Designing a minibinder against an MmcQ/YjbR family protein

The chemical problem here is covering exposed aromatic and aliphatic side chains while accommodating the lysines, arginine and acidic groups around them. The target is an MmcQ/YjbR family DNA-binding protein from Actinomycetes, possibly one domain of it, and the binder has 72 residues. All structures and binding effects below come from computation rather than measurement.

Target sequence: MTTRDRLRAFALSLPEATEDFPWGESAIKVNGKVFVFLGPERASGPRRATVKLDESHGHALSIEGAEPTGYGLGSSGWVTLPLRAPGVALDLLRDWVEESYRIVAPNRLVAELDARSG

Starting binder: SFFDLPDGDYDSVVLKRINGKLVLYDYIENKPVDIADYELIDGVSIDDAVNSLQFTDSNGDDYWLLKARKKQ

At the start, the binder's N-terminal loop lies against target W23, F37 and Y71, while its fifth strand pairs with the target backbone at V34. Each variant is compared with the parent, meaning the best design up to that point.

1. F3->L with Y63->I is predicted to bind more strongly than the starting design. In the N-terminal loop, leucine keeps target F37, T50 and Y71 but gives up T69 and L73. In strand 6, isoleucine keeps target L73 but loses the tyrosine's packing and hydrogen bond with Y71. Binder L5 now reaches Y71, and binder T56 gains a backbone hydrogen bond to target W78. The smaller side chains may let their neighbors settle, though neither can be credited alone. This variant becomes the parent.

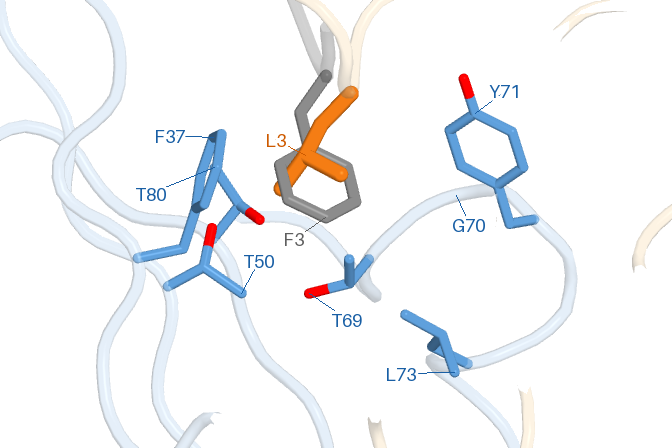
F3->L near target F37, T50 and Y71, with the old side chain gray, the new one orange and target residues blue. These views use one predicted model apiece and draw its polar contacts as dashes; the description keeps to bonds found in a majority of the models.

2. L3->I with L65->R probably binds far less strongly, and the model cannot place it reliably. In the parent, L3 touches target F37, T50 and Y71, and the loop residue L65 covers Y71 and L73. A charge on that nonpolar patch could be costly, but so could the shifted branch at position 3.

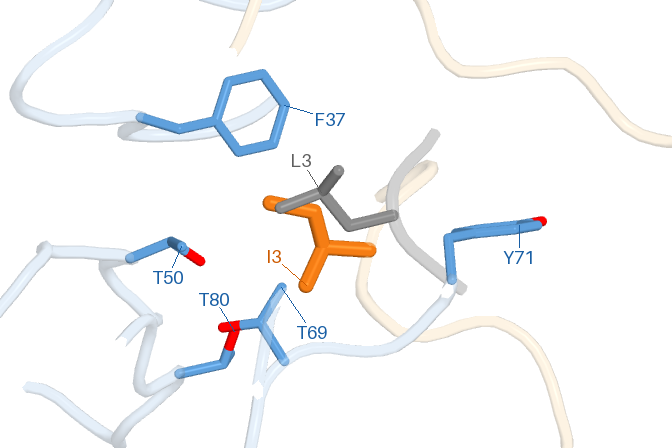
L3->I beside target F37, T50 and Y71.

3. Per the model, L65->F lowers affinity sharply. No dependable complex emerges, and this time only one residue differs. Phenylalanine is hydrophobic too, so I infer that the space against target Y71 and L73 selects for shape and poorly accommodates a broad, rigid ring.

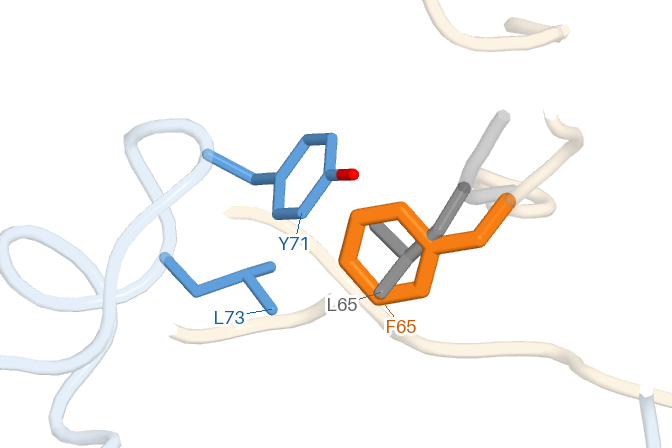
L65->F next to target Y71 and L73.

4. D4->W with L53->W gives a loss in predicted binding, with the binder's position left uncertain. The first substitution removes a salt bridge to target R48, and the second puts a large ring where leucine meets target P22 and W23. Lost charge pairing or crowding could each be responsible. The parent stays.

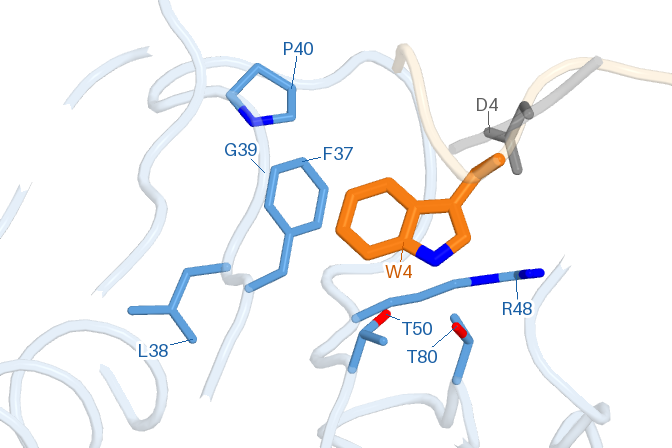
D4->W near target P40, R48 and T50.

5. For F55->E with L66->P, predicted affinity is far below the parent's, and no trustworthy pose is found. F55, in strand 5, normally rests on target V34, L73 and W78, a poor environment for a carboxylate. Binder L66 only grazes target Y71, but proline could distort its loop, so the blame cannot be assigned.

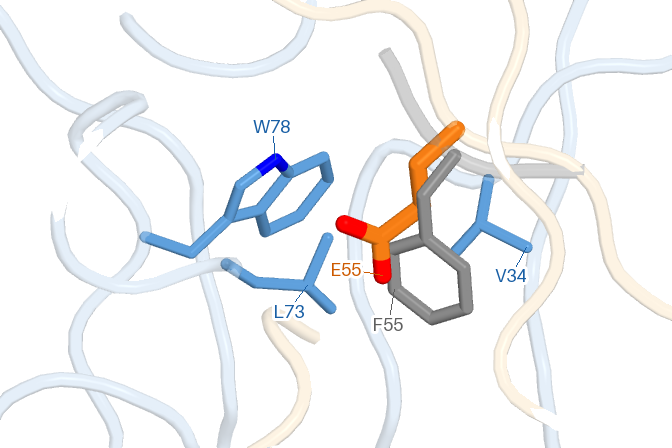
F55->E laid onto the parent's pose, by target V34, L73 and W78.

6. F2->Q with F55->L is expected to bind much more weakly, and its placement is unresolved. Two rings go at once: F2 from target W23 and Y71, and F55 from V34, L73 and W78. Polar glutamine and the smaller leucine plausibly cover these surfaces less well, although this variant doesn't separate their effects.

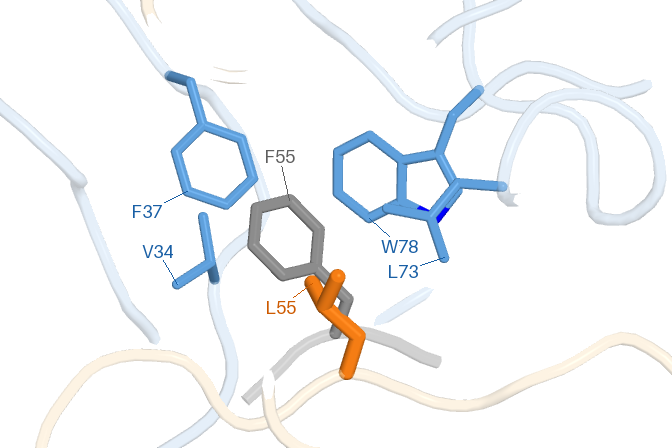
F55->L among target V34, F37, L73 and W78.

7. In the model, T56->S leaves affinity about unchanged. This strand 5 position loses its packing against target K33, keeps its backbone hydrogen bond to W78 and adds one to K52. The threonine methyl seems dispensable, as fits a residue working mainly through its backbone. With no clear gain, the parent keeps T56.

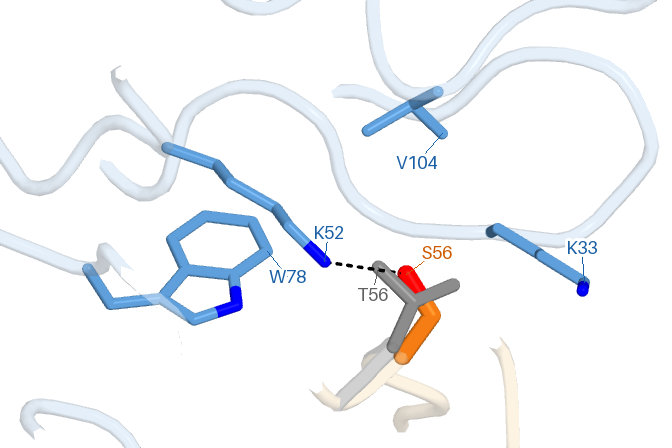
T56->S with target K33, K52 and W78.

8. F2->Y with G60->E brings a large predicted loss and no credible docked structure. Tyrosine adds a hydroxyl to the ring that sits against target W23 and Y71. G60, in strand 6, has only a glancing contact with target K33. Glutamate might seem a good partner for that lysine, but glycine allows backbone angles that other residues resist. Either substitution could be the problem.

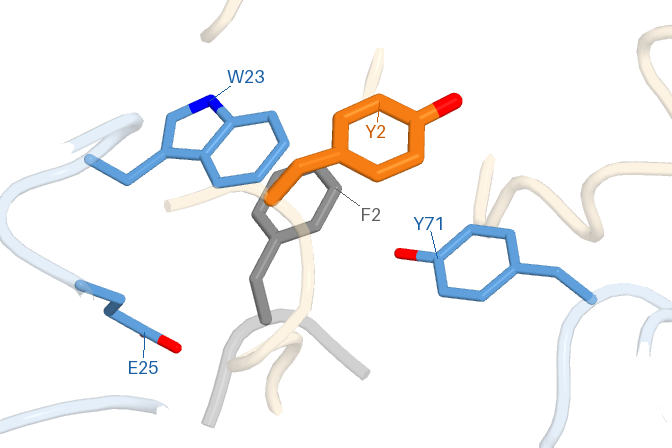
F2->Y superimposed on the parent's pose, near target W23, E25 and Y71.

9. Computed affinity for L3->A with K67->N is much lower than the parent's, and the binding geometry is uncertain. Alanine probably leaves a gap over target F37, T50 and Y71. The loop residue K67 hardly reaches Y71, which makes position 3 the likelier cause, though that remains an inference.

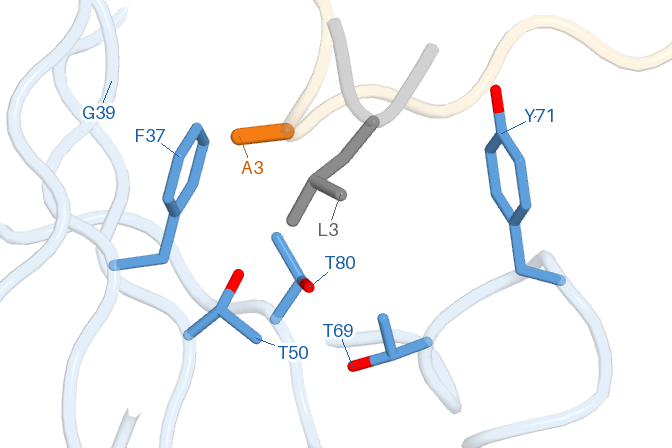
L3->A facing target F37, T50 and Y71.

10. D4->E is predicted to bind about as strongly as the parent. The salt bridge to target R48 survives the extra methylene, while binder Q54 loses its packing on target K33. This loop position apparently accepts either acid, and the parent retains aspartate.

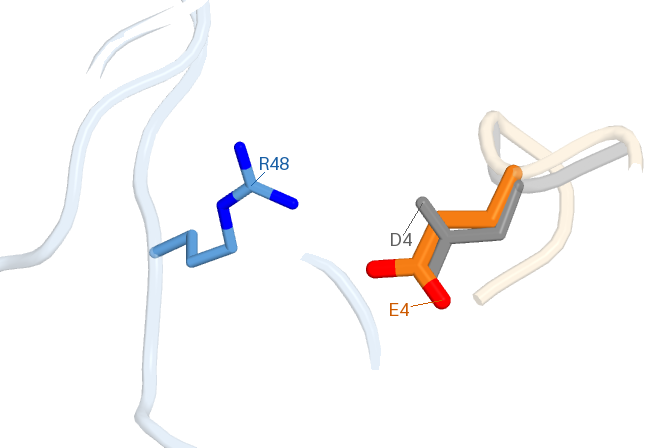
D4->E alongside target R48.

11. According to the model, Y27->H reduces affinity. Histidine still lies against target Y71 and G72, and even adds a hydrogen bond to the G72 backbone. Elsewhere, binder N51 gains a backbone hydrogen bond to target K29, while binder T56 and D57 lose contacts with target K33 and K52, respectively. The new bonds may not repay the swap to a smaller, more polar ring in this loop. Tyrosine stays.

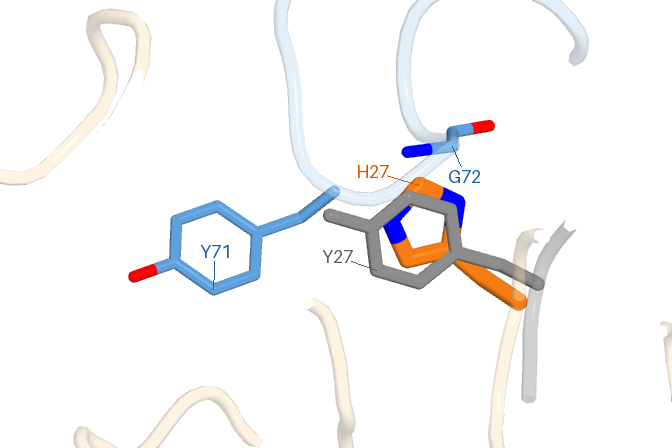
Y27->H against target Y71 and G72.

12. I63->L makes essentially no difference to predicted binding. Both isomers touch target L73 from strand 6, suggesting that this spot tolerates either branching pattern. Isoleucine is kept.

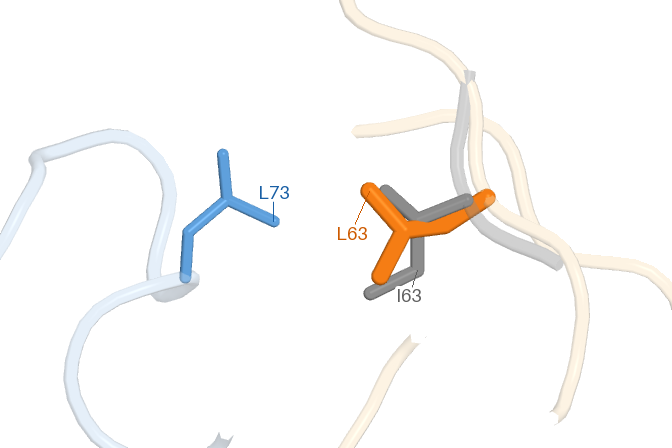
I63->L next to target L73.

13. With Q54->R, predicted affinity is far higher than the parent's. The backbone pairing with target V34 and the packing on K33 both persist, but arginine puts a positive charge near that lysine, so the local contacts don't explain the gain. Changes nearby may contribute: binder F55 reaches target F37, binder D48 meets W23, and binder N51 makes a backbone hydrogen bond to K29. This is the new parent.

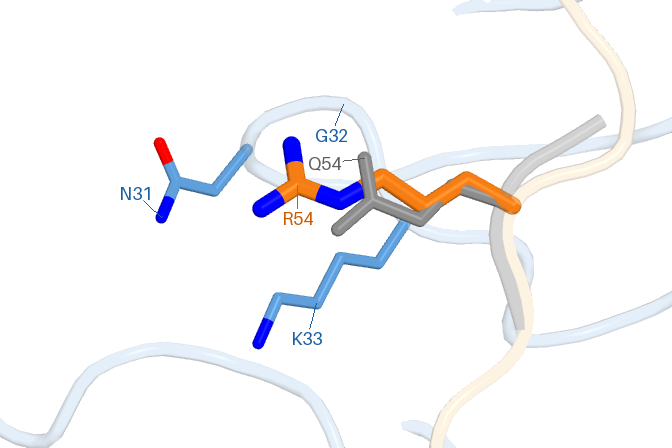
Q54->R by target N31, G32 and K33.

14. Y27->L with L65->F is modelled as binding far less strongly, with no reliable pose. Leucine removes the ring lying on target Y71 and G72, while phenylalanine adds bulk by Y71 and L73. Since L65->F alone was very damaging in an earlier parent, we learn little about position 27.

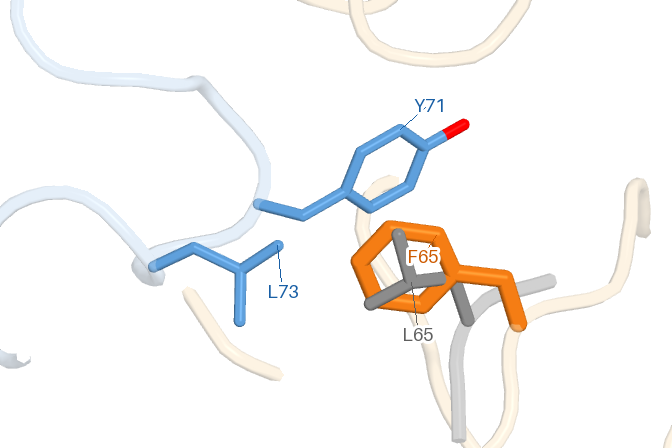
L65->F in the R54 background, with target Y71 and L73.

15. Per the model, L65->I lowers affinity. Isoleucine still touches target Y71 and L73, but other packing disappears: binder F2 with target Y71, binder D48 with target W23, and binder F55 with target F37. Branching closer to the backbone may shift how the binder sits, again suggesting that shape matters here. Leucine stays.

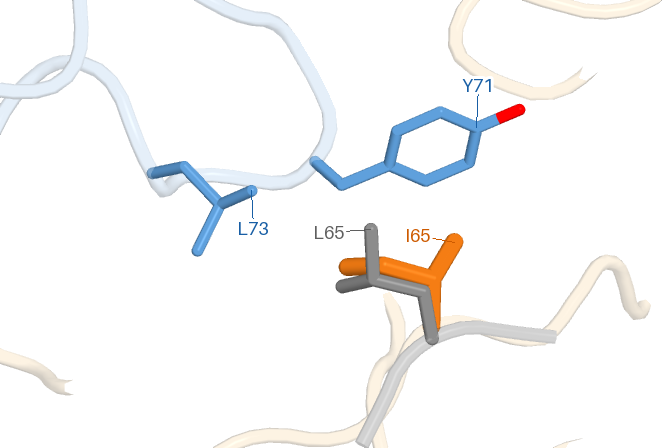
L65->I beside target Y71 and L73.

16. V44->L with L65->M causes a large drop in computed binding, and the model settles on no convincing arrangement. Leucine enlarges a loop residue touching target W23, and methionine offers an unbranched chain to Y71 and L73. The result fits a preference for leucine at position 65, but V44->L could also contribute.

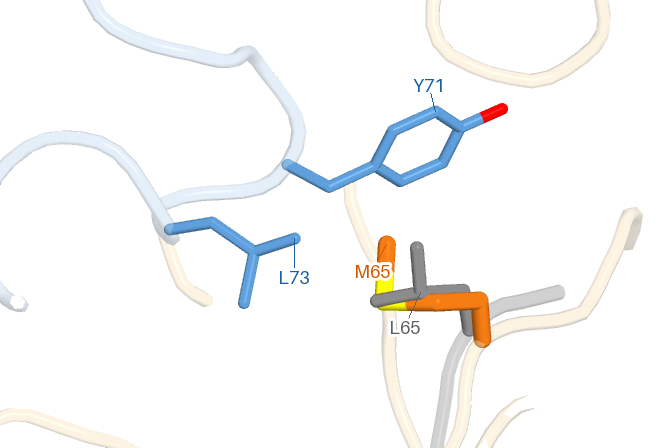
L65->M near target Y71 and L73.

17. Predicted affinity with L53->P is higher than the parent's. Just before strand 5, leucine's contacts with target W23 and F37 give way to proline's with D20, P22, K29 and V34. Binder R54 now also pairs with the backbone of target G32 and hydrogen-bonds to that of N31, while binder V44 and D48 leave target W23. Proline's restricted backbone may set up the longer strand pairing. This variant takes over as parent.

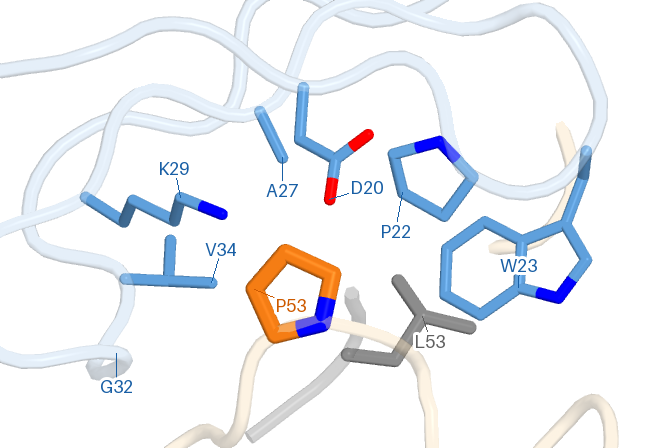
L53->P among target D20, P22, K29 and V34.

18. Y27->L with R54->F is expected to bind much less strongly, and cannot be positioned with confidence. The ring covering target Y71 and G72 is removed, and a ring replaces the arginine that lies along G32 and bonds to the N31 backbone. Y27->L has only appeared with another substitution, so its share is unknown.

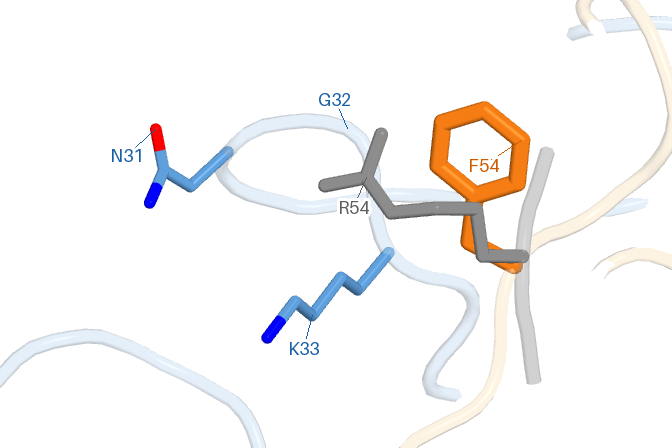
R54->F next to target N31, G32 and K33.

19. In the model, R54->A with K67->R boosts affinity. Alanine gives up the hydrogen bond to target N31 and the packing on G32, yet preserves backbone pairing with G32 and V34. Arginine at 67 turns a marginal contact with target Y71 into a hydrogen bond. Neither substitution is isolated, but the strand pairing evidently doesn't need a long side chain at 54. Both are carried forward.

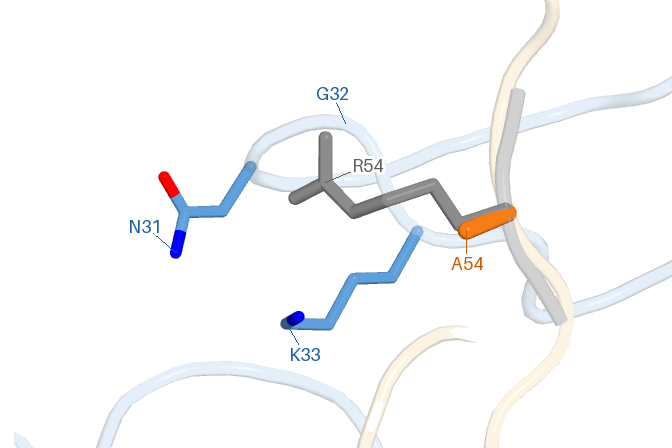
R54->A by target N31, G32 and K33.

Variant 19 is the best design overall, with a confidently modelled interface and predicted binding far stronger than the starting design's. Its net substitutions are F3->L, L53->P, Q54->A, Y63->I and K67->R.

Final binder: SFLDLPDGDYDSVVLKRINGKLVLYDYIENKPVDIADYELIDGVSIDDAVNSPAFTDSNGDDIWLLRARKKQ

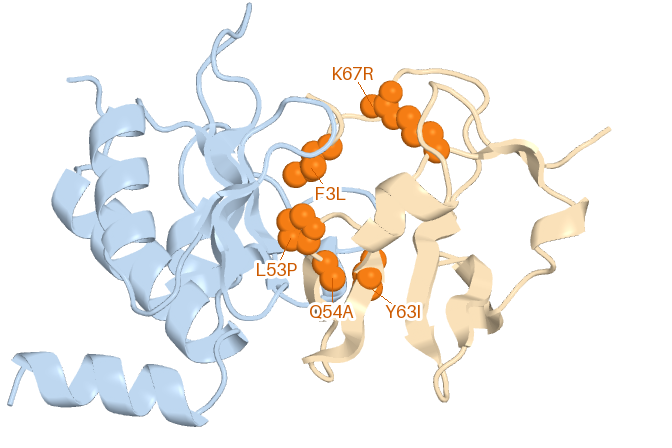
The whole final complex, with the target pale blue, the binder pale orange and side chains that differ from the start as orange spheres.

So what does this target want? The predictions favor closely fitted nonpolar cover around target Y71 and L73. Leucine is preferred at binder position 65, either leucine or isoleucine serves at 63, and tyrosine does better than histidine at 27. They also favor keeping binder F2 on target W23 and Y71, binder L3 on target F37 and T50, and binder F55 on target V34, F37, L73 and W78, although those three positions were only changed in pairs.

The other favored feature is backbone pairing along binder strand 5, with proline at 53 leading into it. Alanine suffices at 54 when accompanied by R67, which bonds to target Y71, and threonine or serine works at 56. Either acid at binder position 4 pairs with target R48, and binder D62 pairs with target K33.

The predictions argue against reshaping L65, even conservatively, and more tentatively against putting charges on the nonpolar patch, removing the rings at 2 and 55, or adding large rings at 4, 53 and 54. An extra hydrogen bond alone is no guarantee of better predicted binding.